The target is a bacterial holo-[acyl-carrier-protein] synthase: MVKGVGIDIVSVKRIEKILNTYGYRFIKRILSDSELKELEKKGNTAEFLAGRFAVKEAITKTLDKATPFNQIEIIYNENSKPMVRNFPDIFISISHEKDFAIAVAIRVKI

The starting binder is a nanobody, numbered sequentially like the target: QVQLVESGGGLVQPGGSLRLSCAASGFIFDAYTMYWVRQAPGKGPEWLSHMRLISGSTKYTDSVKGRFTISRDNAKNTLYLQMNSLKPDDTAVYYCVAQNMVEPELQYWGQGTQVTVSS

Predicted structure:
Amino acid sequence: MVKGVGIDIVSVKRIEKILNTYGYRFIKRILSDSELKELEKKGNTAEFLAGRFAVKEAITKTLDKATPFNQIEIIYNENSKPMVRNFPDIFISISHEKDFAIAVAIRVKI
Amino acid sequence: QVQLVESGGGLVQPGGSLRLSCAASGFIFDAYTMYWVRQAPGKGPEWLSHMRLISGSTKYTDSVKGRFTISRDNAKNTLYLQMNSLKPDDTAVYYCVAQNMVEPELQYWGQGTQVTVSS
């Protein structure tokens, strides 16, 4: 049974604008420590951050309490599918198209 | 310099509508969460609604959900609050508040605009 649904869309250009002003301080507000390490291997910081911002917004819409984005940890299972650490009841998907990232989060009854 | 200027308040009859505006300047608009807060005489502040400007994500307190709508015009760096089905209990000074997402201790308040709902 679905208990909640969250969706969000994020402009890469808006992320770039904030990154140009605040730099790594912005990145640290959004990404967990493991995601910071993951970012070091990526070629496009703004695209990566837009996806993580979108999915964390979507996740937050399914939660009862506000959770800081850098405390929401996105990990991957053995099939390279994204998951939310410590939230086995939340399923996510992230997609990118040119200048945007979109994400969905579905919280289910366990 | 950061400035927030509210406008659009006034006297309105119960059941009526008003649209409040908050003109923002002096900061990178998208880096902020924008709030509408009201304070009625003799009461503490009530945080009604916010919009995280980077994504457009919104939230509303239960007392105004379905009646009030927060929106923005990025070209004008302006935040709006559309207030419908107004009740006497909505009488208050309404403030626009900007909180920096990266430096959350940075919080800016406008001067407020009076809304009075009365027969």

Every structure and binding effect here is a computational prediction, with nothing measured in the lab.

Is predicted binding lower or higher after Arg52→Phe and Glu103→Asp? Far lower, with no reliable pose. In the template, the best design so far, Arg52 forms a salt bridge with the target's Glu57, and Glu103 with its Arg25. Phenylalanine has no charge and aspartate has less reach, so both bridges may suffer.

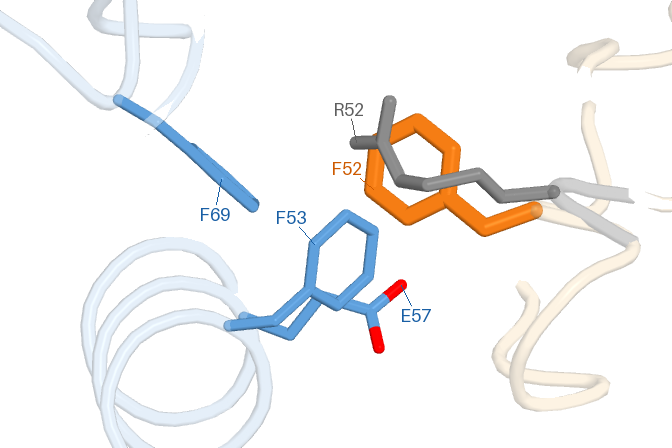
Arg52→Phe near the target's Phe53, Glu57 and Phe69, with the old side chain gray, the new one orange and target residues blue. Only one of the repeated predictions is pictured each time, with dashes for its possible hydrogen bonds; the text goes by what most predictions agree on, which may be fewer bonds.

Do Arg52→Gly and Ser57→Phe compromise recognition of the target? Yes, badly: the model cannot place this design with confidence. Both original CDR2 residues make polar contacts with the target's Glu57, and neither new side chain can, which may leave that carboxylate short of partners.

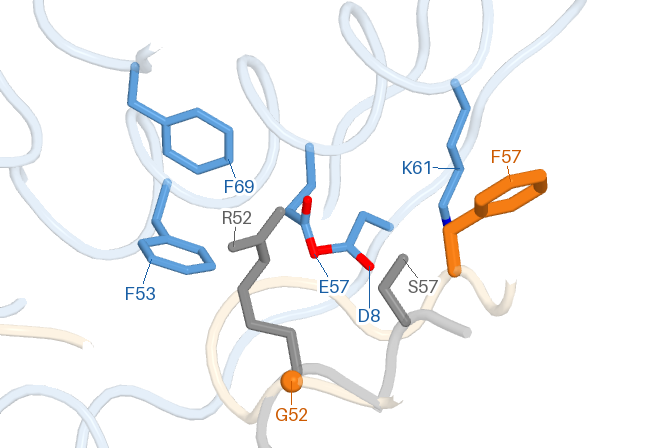
Arg52→Gly and Ser57→Phe, overlaid on the template's pose near the target's Phe53, Glu57 and Lys61.

Do Asn100→Tyr and Val102→Lys weaken or strengthen binding? They are predicted to weaken it greatly, leaving the pose uncertain. In CDR3, Asn100 hydrogen-bonds to the target's Tyr22, while Val102 nestles against Tyr22, Arg25 and Phe26. Lysine would bring positive charge close to that arginine, and tyrosine may be too bulky.

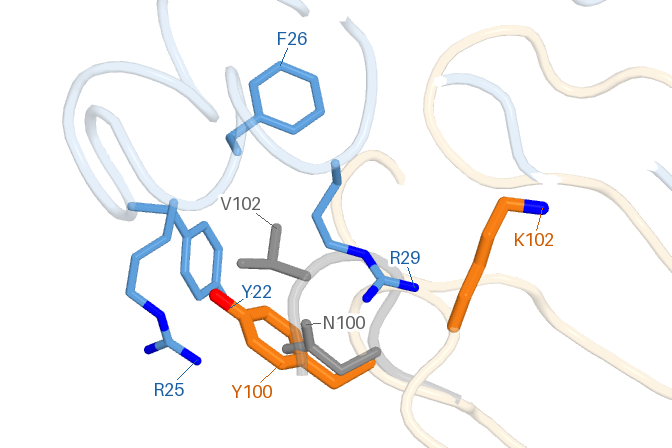
Asn100→Tyr and Val102→Lys, overlaid on the template's pose beside the target's Tyr22, Arg25 and Phe26.

What do Asp30→Gln and Ala31→Met do to the interaction? They loosen it drastically in the prediction, and no dependable pose emerges. Glutamine gives up Asp30's salt bridge with the target's Arg14, and methionine may be too long for the spot where Ala31 meets the target's Ile18 and Tyr22.

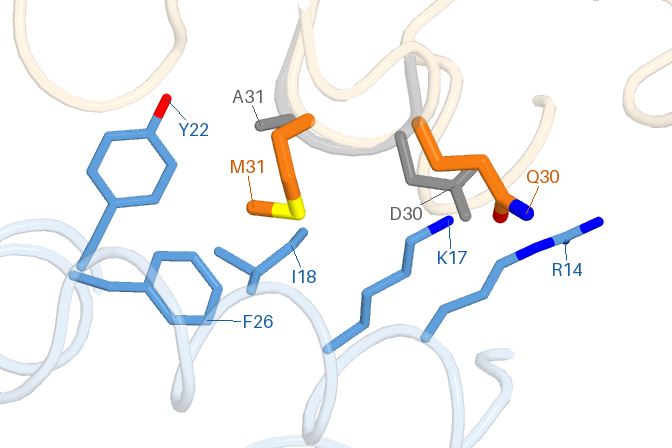
Asp30→Gln and Ala31→Met, overlaid on the template's pose near the target's Arg14, Ile18 and Tyr22.

True or false: a design with Asn100→Gln and Glu103→Leu would outperform the template? False, it is predicted to do far worse, without a trustworthy pose. Leucine cannot form a salt bridge with the target's Arg25, and the longer glutamine may misalign the hydrogen bond to its Tyr22.

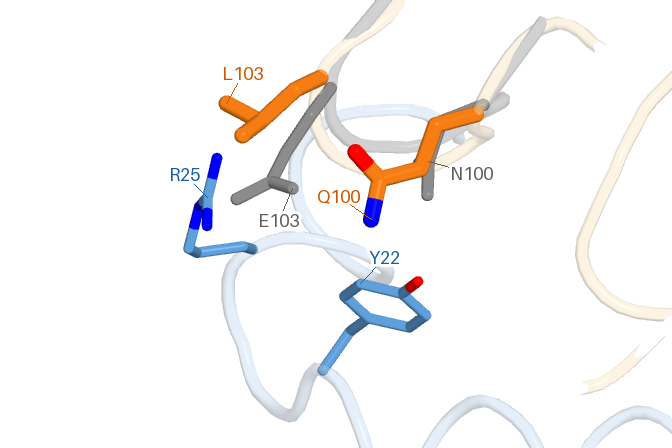
Asn100→Gln and Glu103→Leu, overlaid on the template's pose by the target's Tyr22 and Arg25.

Is computed binding lower or higher after Ile54→Phe and Val102→Glu? Much lower, and the pose is unresolved. Ile54 fits among the target's Ile15, Ile18 and Phe53, where a ring may be cramped. Glutamate could attract the target's Arg25, but would also put charge against its Phe26. The starting design remains the template.

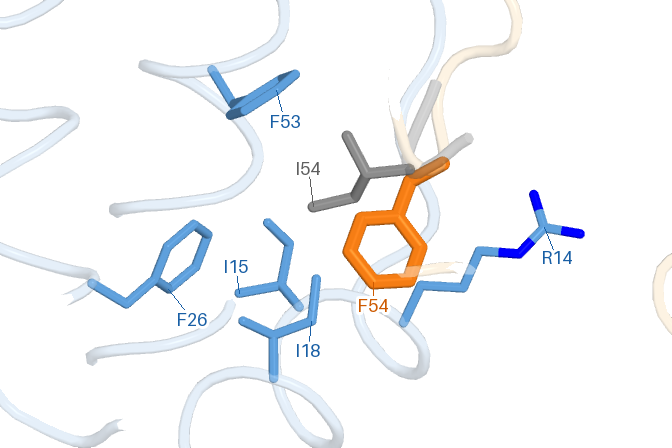
Ile54→Phe, overlaid on the template's pose among the target's Ile15, Ile18 and Phe53.

Do Ala31→Val and Met34→Leu, both in CDR1, compromise recognition? No, predicted recognition improves, and this design becomes the template. Val31 meets the target's Ile18 and Tyr22 as alanine did, plausibly filling the space better. Position 34 has no steady target contact either way, though it could help indirectly. The binder's Ile54 also gains a backbone hydrogen bond to the target's Arg14.

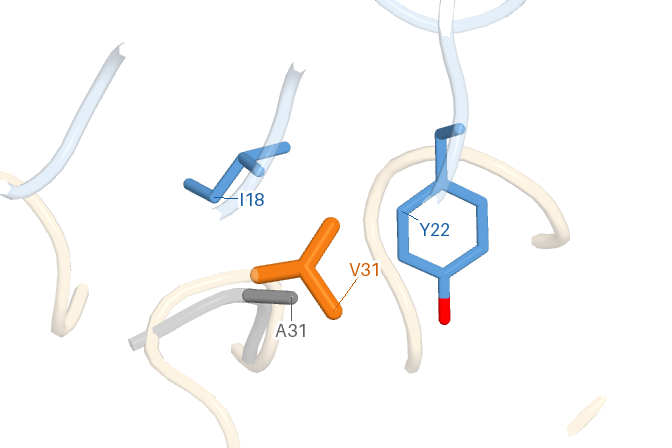
Ala31→Val beside the target's Ile18 and Tyr22.

Do Phe29→Asp and Val31→Ile weaken or strengthen binding? They strengthen modelled binding greatly, and both enter the template. Phe29 had no lasting target contact, whereas Asp29 rests against the target's Tyr22 and hydrogen-bonds to it, as Asn100 stops doing so. Ile31 keeps Tyr22 and trades the target's Ile18 for Phe26. Both changes engage this aromatic patch, so either could be responsible.

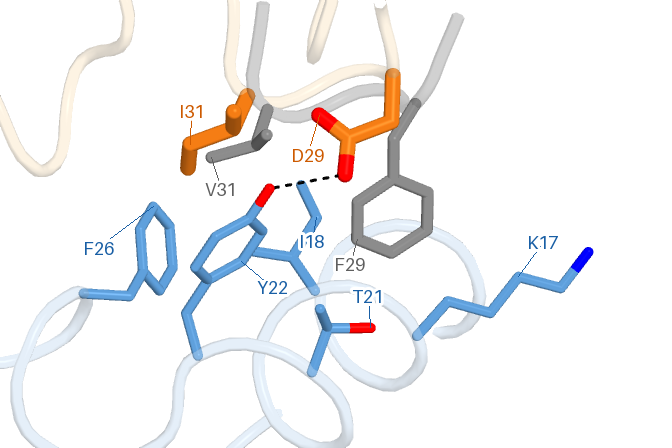
Phe29→Asp and Val31→Ile near the target's Ile18, Tyr22 and Phe26.

What do Asp30→Tyr and Thr58→Val do to the interaction? Nothing notable; the predicted interaction holds, and the template is kept. Tyr30 lies against the target's Arg14 and Ile18 as aspartate did, but without the salt bridge, suggesting that the bridge is dispensable here. Thr58 only grazed the target's Lys61, and valine makes no steady contact.

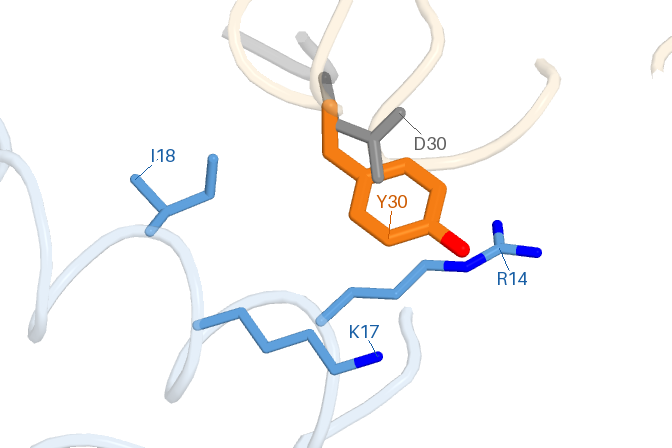
Asp30→Tyr beside the target's Arg14, Lys17 and Ile18.

True or false: Ile54→Trp with Lys59→Glu would outperform the template? False, the pair is expected to underperform badly. Trp54 keeps the target's Phe53 and hydrogen-bonds to its Glu57, but loses Ile18, Phe26 and the backbone bond to Arg14. The binder's Arg52 stops packing against Phe53 and Glu57, perhaps crowded out. Glu59 also loses lysine's hydrogen bonds to the target backbone at Thr60 and Leu63.

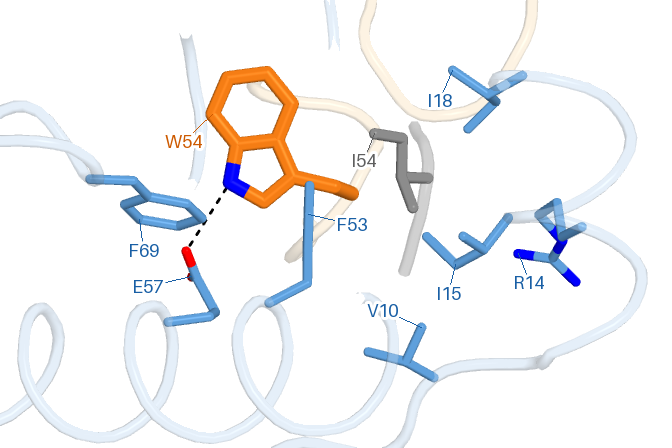
Ile54→Trp near the target's Ile18, Phe53 and Glu57.

Is predicted binding lower or higher after Ile31→Val and Met101→Trp? Higher, making this the new template. Methionine touched the target's Ile30, Phe53 and Phe69. Trp101 keeps these, adds Phe26 and Arg29, and hydrogen-bonds to Arg29 through its backbone. A broad ring seems well suited to this largely hydrophobic surface, though the credit may be shared. Val31 returns to the target's Ile18, and Asn100 takes back the Tyr22 hydrogen bond from Asp29.

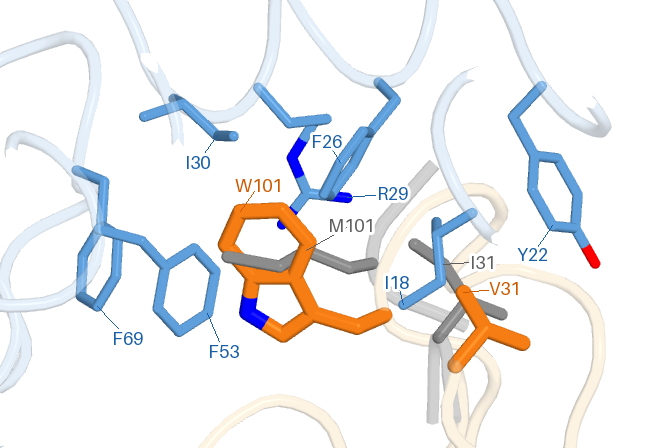
Ile31→Val and Met101→Trp with the target's Ile18, Tyr22, Phe26, Arg29, Ile30, Phe53 and Phe69.

Do Ile54→Pro and Gln107→Glu compromise recognition? Yes, predicted recognition suffers severely. Pro54 retains isoleucine's contacts with the target's Arg14, Ile18 and Phe53 and adds Val10, while position 107 has no steady contact before or after. These contacts don't explain the drop, although Arg52 loses its packing against the target's Phe53 and Glu57, possibly because proline reshapes CDR2.

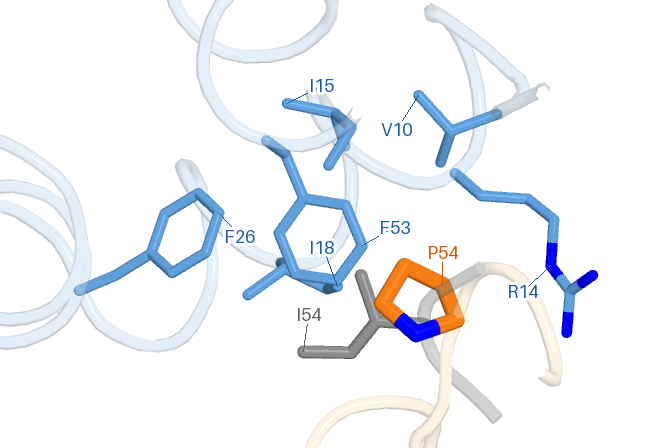
Ile54→Pro among the target's Val10, Arg14, Ile18 and Phe53.

Do Trp101→Met and Glu103→Asp weaken or strengthen binding? They weaken it in the model, so the template stands. Methionine gives up the target's Phe26 and Arg29. Asp103 loses glutamate's packing against the target's Tyr22 and Arg25 along with the salt bridge, presumably because it is too short.

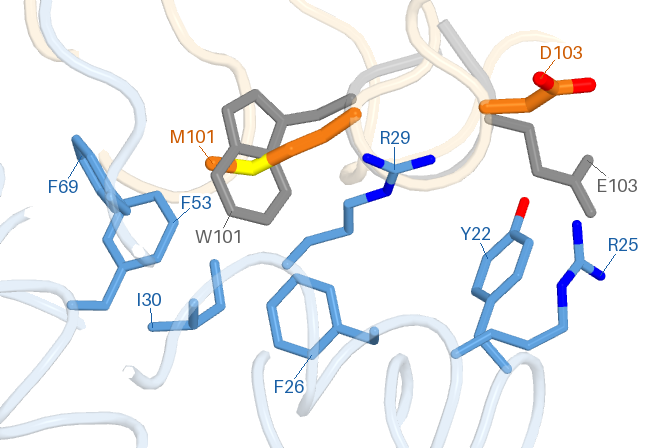
Trp101→Met and Glu103→Asp near the target's Tyr22, Arg25, Phe26 and Arg29.

What do Val31→Asp and Ser57→Arg do to the interaction? They loosen the computed interaction sharply. Arg57 gains a salt bridge with the target's Glu57 and a hydrogen bond to Thr60, but loses serine's bond to Lys61 and sits against that like charge. Asp31 hydrogen-bonds to the target's Tyr22 but leaves Ile18. Putting a charge at this hydrophobic spot may cost more than the new bonds repay.

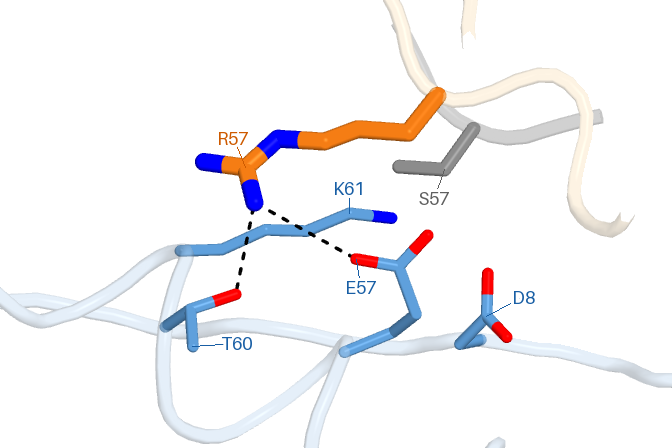
Ser57→Arg near the target's Glu57, Thr60 and Lys61.

True or false: Asp30→Trp with Ile54→Thr would outperform the template? False, the prediction is far worse. Trp30 touches the target's Arg14 without a salt bridge, but so did tyrosine in a design that tied, so that loss is an incomplete explanation. Thr54 keeps isoleucine's contacts, yet its smaller, polar side chain may suit the target's Ile18 and Phe53 poorly.

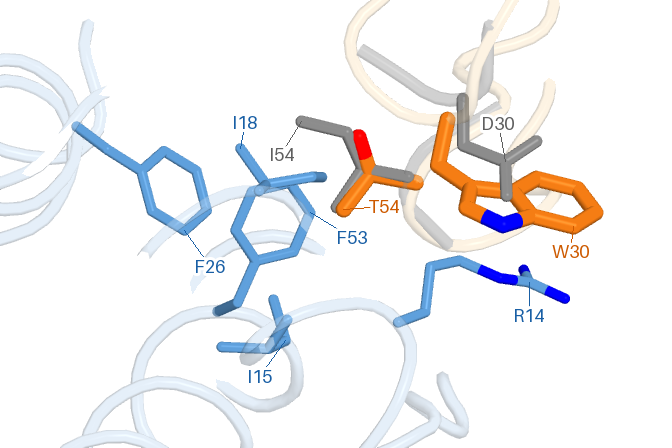
Asp30→Trp and Ile54→Thr near the target's Arg14, Ile18 and Phe53.

Is modelled binding lower or higher after Val31→Asn and Leu53→Trp? Far lower. Asn31 still meets the target's Ile18 and Tyr22, now with a polar amide, and the binder's position 53 only brushes the target's Arg14 either way. The contacts leave the cause unclear, though Glu105 in CDR3 loses a salt bridge with the target's Arg25.

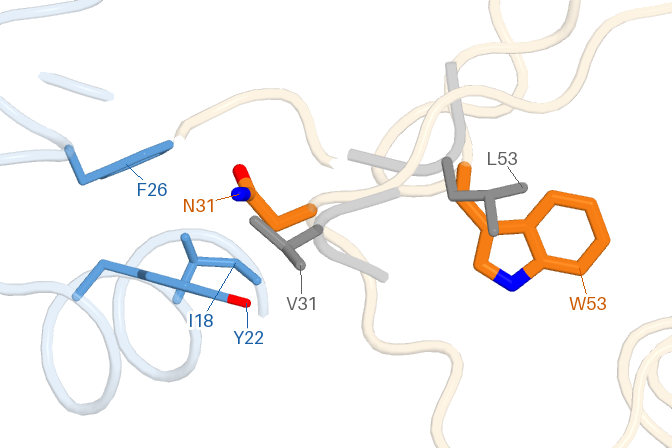
Val31→Asn and Leu53→Trp, with the target's Ile18, Tyr22 and Phe26.

Do Ser55→Lys and Val102→Phe compromise recognition? Yes, heavily, according to the prediction. Lys55 forms a salt bridge with the target's Asp8 but gives up serine's hydrogen bond to Glu57. Phe102 keeps valine's contacts and adds packing against the target's Arg29. Meanwhile, the binder's Asp30 loses the target's Arg14 and Arg52 loses Phe53, hinting that the larger side chains disturb the fit.

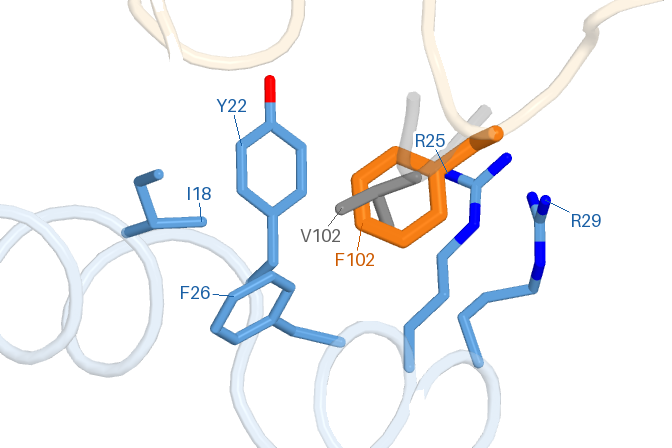
Val102→Phe beside the target's Tyr22, Arg25, Phe26 and Arg29.

The best design overall carries Phe29→Asp, Ala31→Val, Met34→Leu and Met101→Trp. It has a confidently modelled interface and is predicted to bind far better than the start: QVQLVESGGGLVQPGGSLRLSCAASGFIDDVYTLYWVRQAPGKGPEWLSHMRLISGSTKYTDSVKGRFTISRDNAKNTLYLQMNSLKPDDTAVYYCVAQNWVEPELQYWGQGTQVTVSS

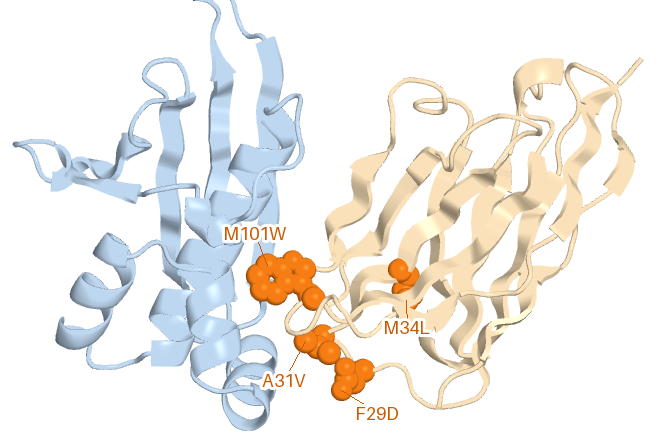
The final complex, with the target pale blue, the binder pale orange and the changed side chains as orange spheres.

What does this target want? Most changes came in pairs, so single-position preferences are inferences, but the predictions favor a hydrophobic center with polar partners around it. That means tryptophan at binder position 101 against the target's Phe26, Ile30, Phe53 and Phe69, valine or isoleucine at 31 against Tyr22, isoleucine at 54 against Ile18 and Phe53, and compact valine at 102 against Tyr22 and Phe26.

Around these, they favor the binder's Arg52 and the small Ser55 and Ser57 near the target's Glu57 and Lys61, Lys59 by its Thr60 backbone, Asn100 by its Tyr22, and Glu103 and Glu105 facing its Arg25. Asp29 and Leu34 arrived in improved designs but make no steady final contact, and position 30 can take aspartate or tyrosine beside the target's Arg14.

The predictions disfavor designs with polar residues at 31, replacements for Ile54, charge or bulk at 102, large side chains at 55 or 57, or the loss of Arg52 or Glu103. A new salt bridge is not enough when the surrounding fit suffers.